# Minibinder mutations against a morphogenetic protein

The target is a morphogenetic protein from Pseudomonadota.

Target sequence: MKERPILFNAAMVNAILAGNKTQTRRVVKRQPPSGHQWQGWVLDSTCSADVGSATWARGDGPLMQDVIRAHCPLGKVGDRLWLREAFGEVYDWCDHPEMPGCPTERWHLDWKYRADGEVNRQELDGAFTGWKPSIHMPRAASRITLEITAIRVERLKDISEQDARAEGCEASGWMPSYSNPDNAGCDESLSAADNFCDLWQSIYGPESWGTNPWVWVIEFKRITP

Starting binder: SEEERNESIKKLIKAYIEYSKKAQEFLKKNPKKWTKEEKREFWKAKDNAADAAEALIMVLFRR

Co-folded model of the target and the binder:
Amino acid sequence: MKERPILFNAAMVNAILAGNKTQTRRVVKRQPPSGHQWQGWVLDSTCSADVGSATWARGDGPLMQDVIRAHCPLGKVGDRLWLREAFGEVYDWCDHPEMPGCPTERWHLDWKYRADGEVNRQELDGAFTGWKPSIHMPRAASRITLEITAIRVERLKDISEQDARAEGCEASGWMPSYSNPDNAGCDESLSAADNFCDLWQSIYGPESWGTNPWVWVIEFKRITP
Amino acid sequence: SEEERNESIKKLIKAYIEYSKKAQEFLKKNPKKWTKEEKREFWKAKDNAADAAEALIMVLFRR
């Protein structure tokens, strides 16, 4: 069992904490060319390093050509992911034990998380030292550990409405009907899949959806400590 | 496109720099002499800068 860091923004963190996000998608770095077909997982091989790899090739079985294999970079089923998110530190002062009222060091009291919202700086009275980026979060500050429960390989556009909800997206926007004139200015609601497309493009760029790449679909559950 | 992604990155960098500059303006005055409003505006600028930096991190490091 191996444990690796994973970065999530505040919205994704809140979706995980609410129990709504149980999947994440990552682009397969070495995309198979047009004409390659999914061949499945390597179950047994004389080369042990190939076992558990995803495979694409032209042709089937004994006729396979131009084989491409890959492993998921986040690990395998049973491996863990520790979540890194935007965070901050709360400190207090320790008095010198022989000189009361003479603080000698700053003592770490607590972690704060950007996903939980604003902090009350007046109540903390300078003890909170500001927000820090997710990539700087130490393991000790991470409050969410995930266990990988499944890894799938799919085309990006094959995401279902149910899977988009599992990504933490929801149907949102105006819900007008043509029979409700109060909402006539917005005739369409955005499905969870539509919102996932927007999220994907916000991360990977506006043309990243149209390429319809192969993706790793990593399913996970939150582990209670 | 790569050009549109680069423009989004440039916008985030600009936002970070602008909010950081706002925070630095308050440091020209002794923080012990800040009013309650000046303290609030300083931390608002710092928090906005941190949020811009985190948005940039999501664009750069989730790939």

All structures and binding effects described here are computed predictions, not experimental findings.

## p.Ser1Asn and p.Arg5Ala

Binder Ser1 grazes target Pro206 and Glu207, while Arg5, in the binder's first helix, brushes target Ile203. What do these mutations do to the interaction?

Result: They are predicted to loosen it, so the starting binder remains the working design. The mutant cannot be placed reliably, and such faint original contacts do not explain the loss.

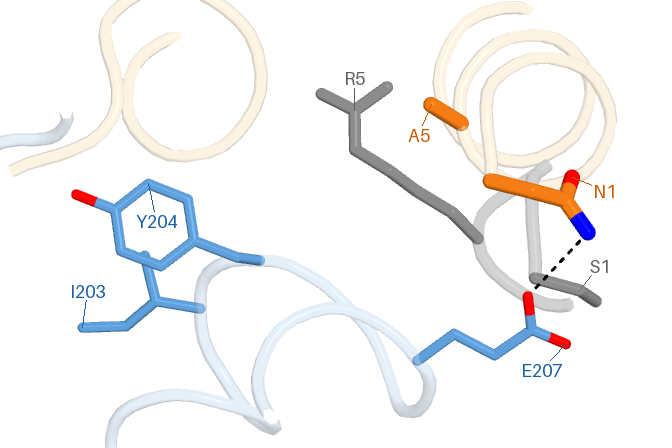
Binder p.Ser1Asn and p.Arg5Ala, with old side chains gray, new ones orange, and target Ile203, Tyr204 and Glu207 blue. Each close-up shows one of several predicted models, with close polar atoms joined by dashes; the discussion ignores those that don't recur across predictions.

## p.Met58Asn

Met58, in the binder's second helix, rests against target Phe8 and Asn9. How does asparagine here affect the bound state?

Result: The modelled bound state is greatly destabilised, and Met58 stays. No dependable pose emerges, but a short polar amide probably cannot replace methionine's nonpolar packing.

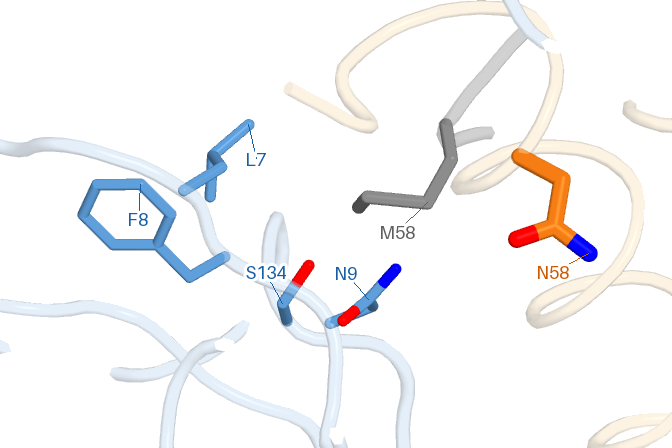
Binder p.Met58Asn beside target Leu7, Phe8, Asn9 and Ser134.

## p.Glu54Asn and p.Arg62Ala

Binder Glu54, in the second helix, touches target Ala86 and hydrogen-bonds to the backbone and side chain of target Ser134. Binder Arg62, in the closing loop, lies against target Met12 and Ile203, near the like-charged Arg26. Do these mutations improve recognition?

Result: No, predicted recognition worsens sharply, and neither is kept. The mutant's placement is uncertain, and the loss cannot be assigned to either mutation alone.

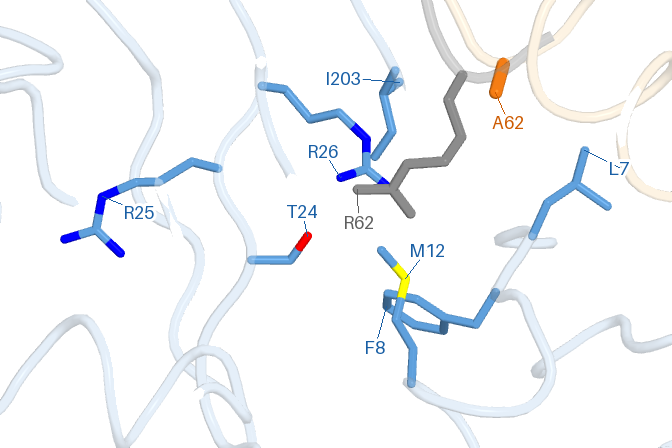
Binder p.Arg62Ala, overlaid on the earlier pose, near target Met12, Arg26 and Ile203.

## p.Glu54Tyr

Here binder Glu54, the hydrogen-bonding partner of target Ser134, changes alone. What does tyrosine do to the interaction?

Result: It loosens the predicted interaction greatly, so Glu54 stays. There is no trustworthy pose, but a bulky neutral ring seems unlikely to reproduce the carboxylate's hydrogen bonds.

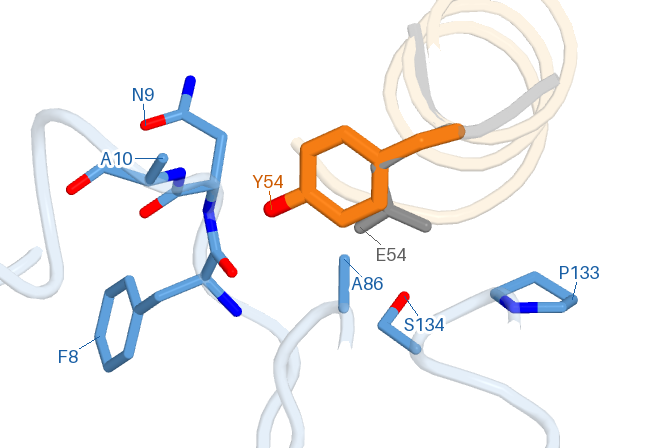
Binder p.Glu54Tyr, overlaid on the earlier pose, near target Ala86, Pro133 and Ser134.

## p.Asp47Gly and p.Ala50Ile

Both residues sit in the binder's second helix against target Trp131. Asp47 also forms a salt bridge with target Arg121, close to the target's acidic Glu118. How would you characterise the mutations' impact on the bound state?

Result: The computed bound state is strongly destabilised, its geometry is unclear, and both mutations are dropped. A lost salt bridge, a helix weakened by glycine or crowding by isoleucine could each contribute.

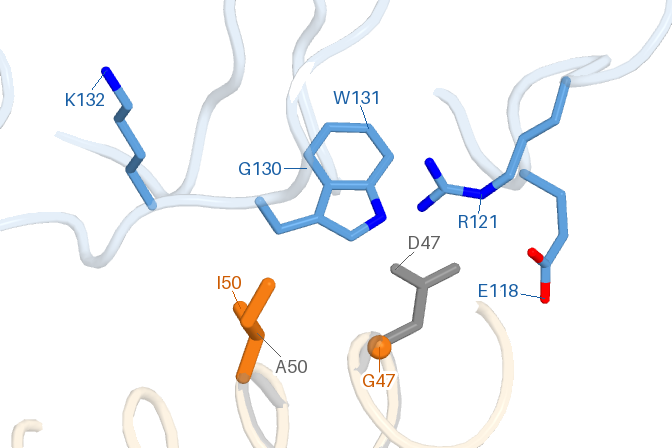
Binder p.Asp47Gly and p.Ala50Ile, overlaid on the earlier pose, near target Glu118, Arg121 and Trp131.

## p.Arg63Asp

Arg63, the binder's last residue, only skims target Tyr204. Does reversing its charge confer improved recognition?

Result: Yes, predicted recognition improves, and Asp63 enters the working design. It makes no lasting contact with the target, so direct contacts do not explain the gain. A more suitable overall charge is one possibility.

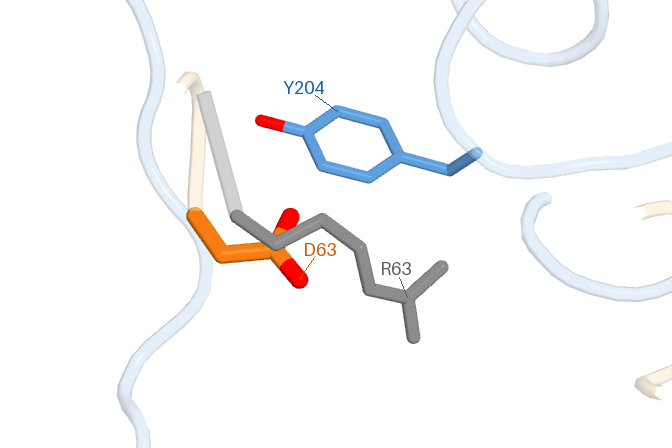
Binder p.Arg63Asp beside target Tyr204.

## p.Asp51Glu

Binder Asp51, in the second helix, forms a salt bridge with target Arg114. What does a longer acid do to the interaction?

Result: The interaction is expected to loosen greatly, and Asp51 stays. No reliable pose is found. Since the charge is unchanged, the site probably depends on aspartate's shorter reach.

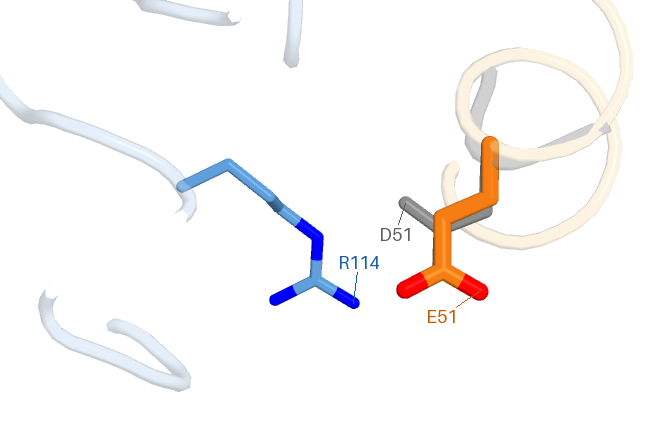
Binder p.Asp51Glu, overlaid on the earlier pose, beside target Arg114.

## p.Glu54Tyr alongside Asp63

With Asp63 in place, binder Glu54 still meets target Ala86 and Ser134. How does tyrosine affect the bound state in this setting?

Result: The modelled bound state is again severely destabilised, with no settled pose, and Glu54 is retained. The altered tail apparently cannot compensate for losing glutamate's hydrogen bonds.

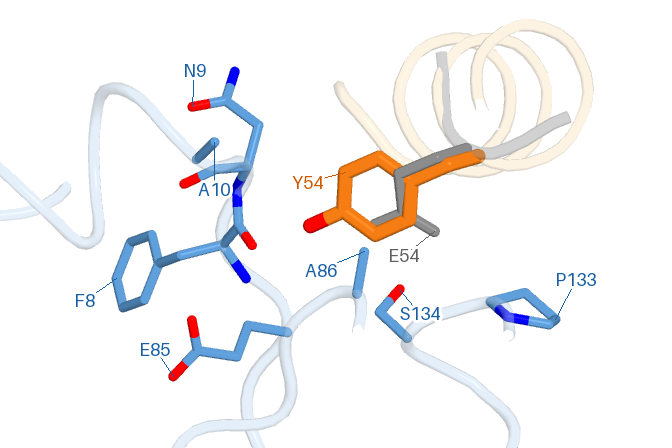
Binder p.Glu54Tyr, overlaid on the earlier pose, near target Glu85, Ala86 and Ser134.

## p.Asp47Gln

Binder Asp47 pairs with target Arg121 and leans on target Trp131, with the target's like-charged Glu118 nearby. Does neutral glutamine improve recognition?

Result: No, computed recognition is far worse, and Asp47 stays. The mutant's contacts are uncertain, but the salt bridge probably outweighs any repulsion from Glu118. Glutamine's extra length may also fit poorly.

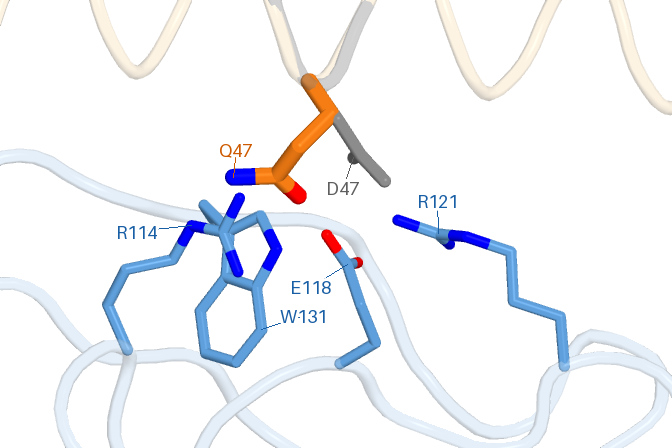
Binder p.Asp47Gln, overlaid on the earlier pose, near target Glu118, Arg121 and Trp131.

## p.Trp43Tyr and p.Arg62Leu

Binder Trp43, in the second helix, lies against target Arg121. Binder Arg62 now touches target Arg26 and Ile203 and hydrogen-bonds to target Tyr204. What do these mutations do to the interaction?

Result: They are predicted to loosen it greatly, and neither is carried forward. The mutant has no clear placement. The smaller ring, leucine's lack of a hydrogen-bonding side chain, or both could be responsible.

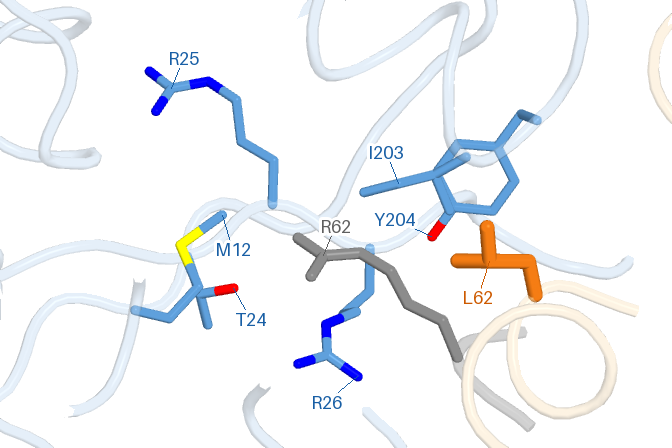
Binder p.Arg62Leu, overlaid on the earlier pose, near target Arg26, Ile203 and Tyr204.

## p.Ser8Tyr

Binder Ser8, in the first helix, has no persistent contact with the target. How would you characterise tyrosine's impact on the bound state?

Result: The predicted bound state is stabilised, and Tyr8 joins the working design. It hydrogen-bonds to the backbone of target Ser202 and nestles against target Tyr204, Gly205 and Pro206, while binder Glu4 loses contact with that proline. The ring seems to cover a surface that serine cannot reach.

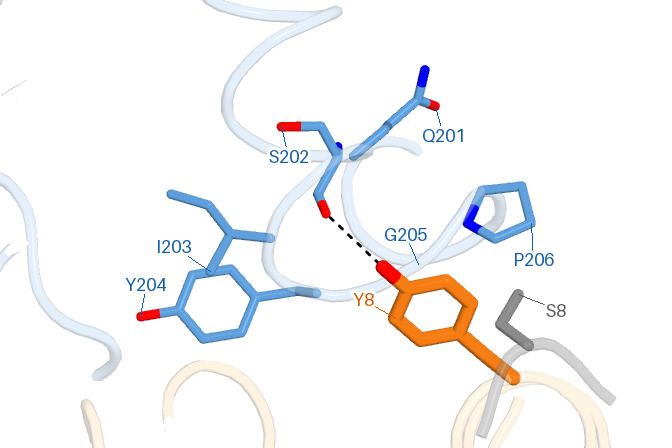
Binder p.Ser8Tyr beside target Ser202, Tyr204, Gly205 and Pro206.

## p.Tyr8Lys

Binder Tyr8 combines a hydrogen bond to target Ser202 with packing along target Tyr204 to Pro206. Does lysine improve recognition?

Result: No, modelled recognition worsens greatly, so Tyr8 stays. Lysine keeps the hydrogen bond but loses the packing, while binder Glu4 returns to target Pro206. This suggests that tyrosine's value lies largely in its ring.

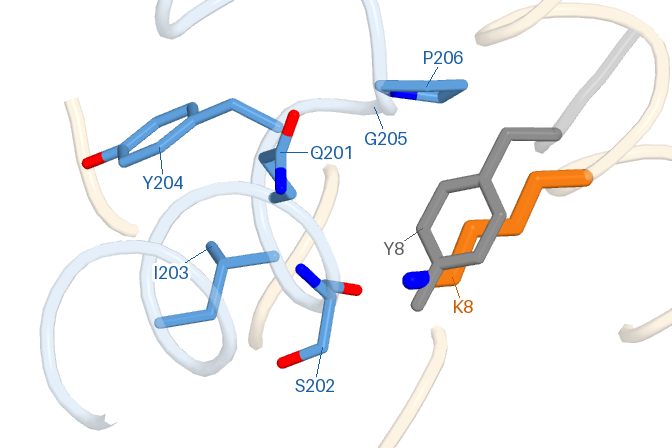
Binder p.Tyr8Lys beside the target stretch from Gln201 to Pro206.

## p.Glu4Ala and p.Ile57Val

Binder Glu4, in the first helix, presses against the like-charged target Glu207. Binder Ile57, in the second, touches target Pro133 and Ile135. What does shortening both do to the interaction?

Result: It tightens the predicted interaction, and both mutations enter the working design. Ala4 still touches target Glu207, and Val57 keeps only target Ile135. Binder Ser1 gains a hydrogen bond to target Glu207, while binder Ala50 and Val59 pick up packing with target Trp131 and Tyr204, respectively. Relief of charge repulsion or closer seating may help, but neither mutation is tested alone.

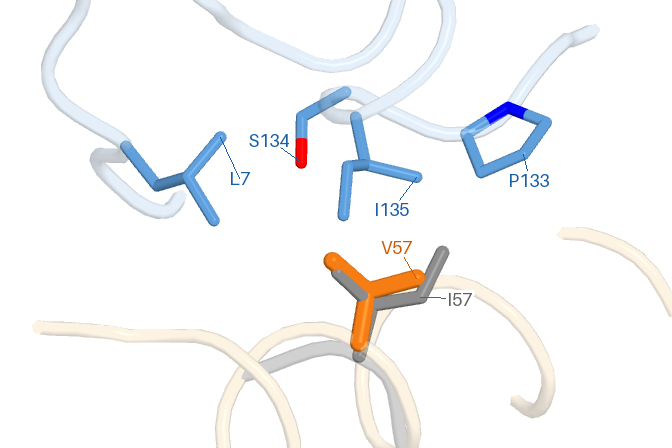
Binder p.Ile57Val beside target Pro133, Ser134 and Ile135.

## p.Glu54Tyr alongside Ala4, Tyr8, Val57 and Asp63

In this working design, binder Glu54 retains its contacts with target Ala86 and Ser134. How does tyrosine affect the bound state now?

Result: The computed bound state is strongly destabilised, and Glu54 stays. Tyr54 hydrogen-bonds to the backbone of target Leu7 and touches target Leu7, Phe8, Asn9, Met12 and Ile203. The binder shifts: its Tyr8 reaches target Ile203, its Trp43 replaces Asp47 and Ala50 against target Trp131, and its Ser1 loses the bond to target Glu207. The new contacts apparently cannot repay the loss of the original anchors.

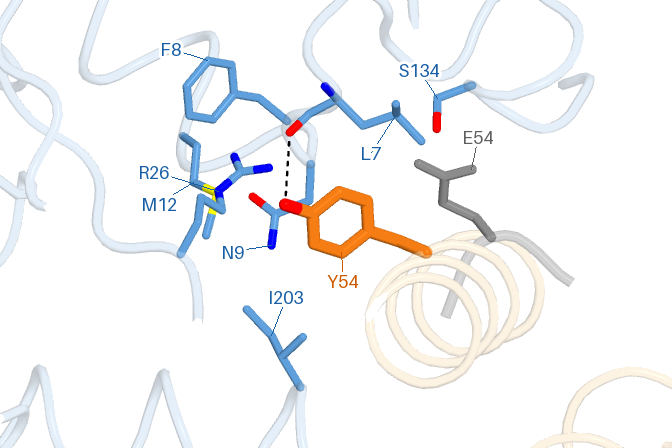
Binder p.Glu54Tyr among target Leu7, Phe8, Asn9, Met12, Ser134 and Ile203.

## p.Met58Phe

Binder Met58 now lies along target Leu7, Phe8 and Asn9. Does phenylalanine confer improved recognition?

Result: No, predicted recognition worsens, and Met58 stays. Phe58 keeps those neighbours and adds target Ile203, but binder Ala50 loses contact with target Trp131. Flexible, nonpolar methionine may fit better than either a rigid ring or the short, polar asparagine.

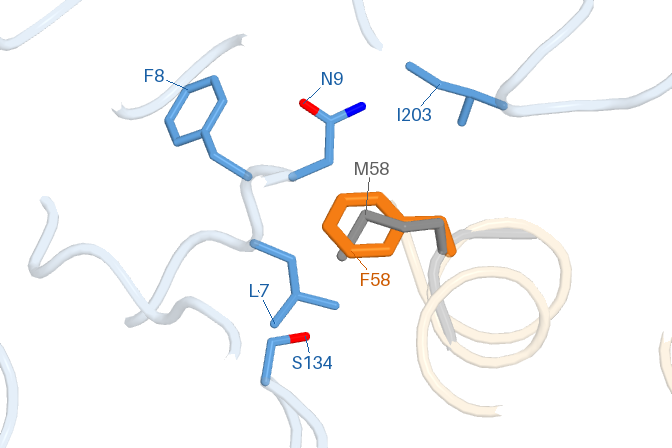
Binder p.Met58Phe beside target Leu7, Phe8, Asn9 and Ile203.

## p.Phe61Ile

Binder Phe61, at the end of the second helix, rests on target Ile135. What does isoleucine do to the interaction?

Result: It loosens the modelled interaction, so Phe61 stays. Ile61 touches the same residue, so the contacts give no clear explanation. The broader ring may cover it better.

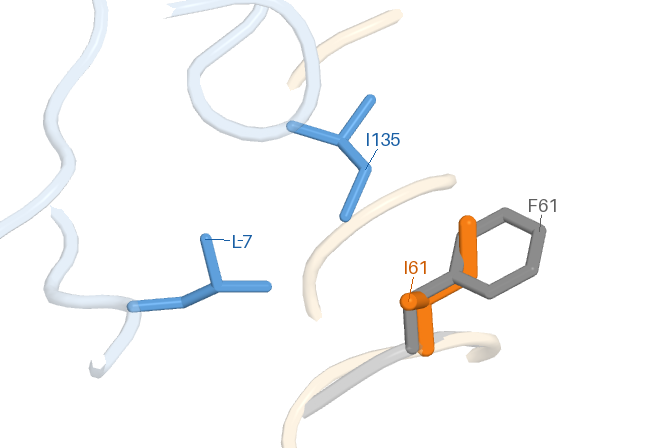
Binder p.Phe61Ile beside target Leu7 and Ile135.

## What this target wants from a binder

The best design overall carries p.Glu4Ala, p.Ser8Tyr, p.Ile57Val and p.Arg63Asp. Its interface is modelled with confidence, and it is predicted to bind far better than the start.

Final binder: SEEARNEYIKKLIKAYIEYSKKAQEFLKKNPKKWTKEEKREFWKAKDNAADAAEALVMVLFRD

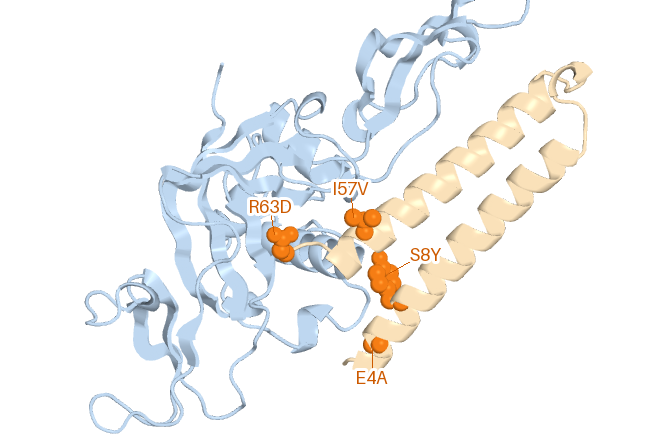
The whole final complex, with the target pale blue, the binder pale orange and side chains that differ from the start as orange spheres.

The predictions favor three well-placed acids on the binder's second helix: Asp47 for target Arg121, Asp51 for target Arg114, and Glu54 for target Ser134. They also favor flexible, nonpolar Met58 along target Leu7 to Asn9, aromatic Phe61 on target Ile135, and the first helix's Tyr8 ring across target Tyr204 to Pro206.

The binder's smaller Ala4 and Val57 are favored as a pair, and aspartate is preferred to arginine at position 63. Binder Trp43, Ala50 and Arg62 also line the interface, though their separate contributions remain untested.

In the binder, the predictions argue against glutamine at 47, a longer acid at 51, tyrosine at 54, asparagine or phenylalanine at 58, and removing the rings at 8 or 61. They favor side chains that suit each site in shape and charge over those that merely touch more of the target.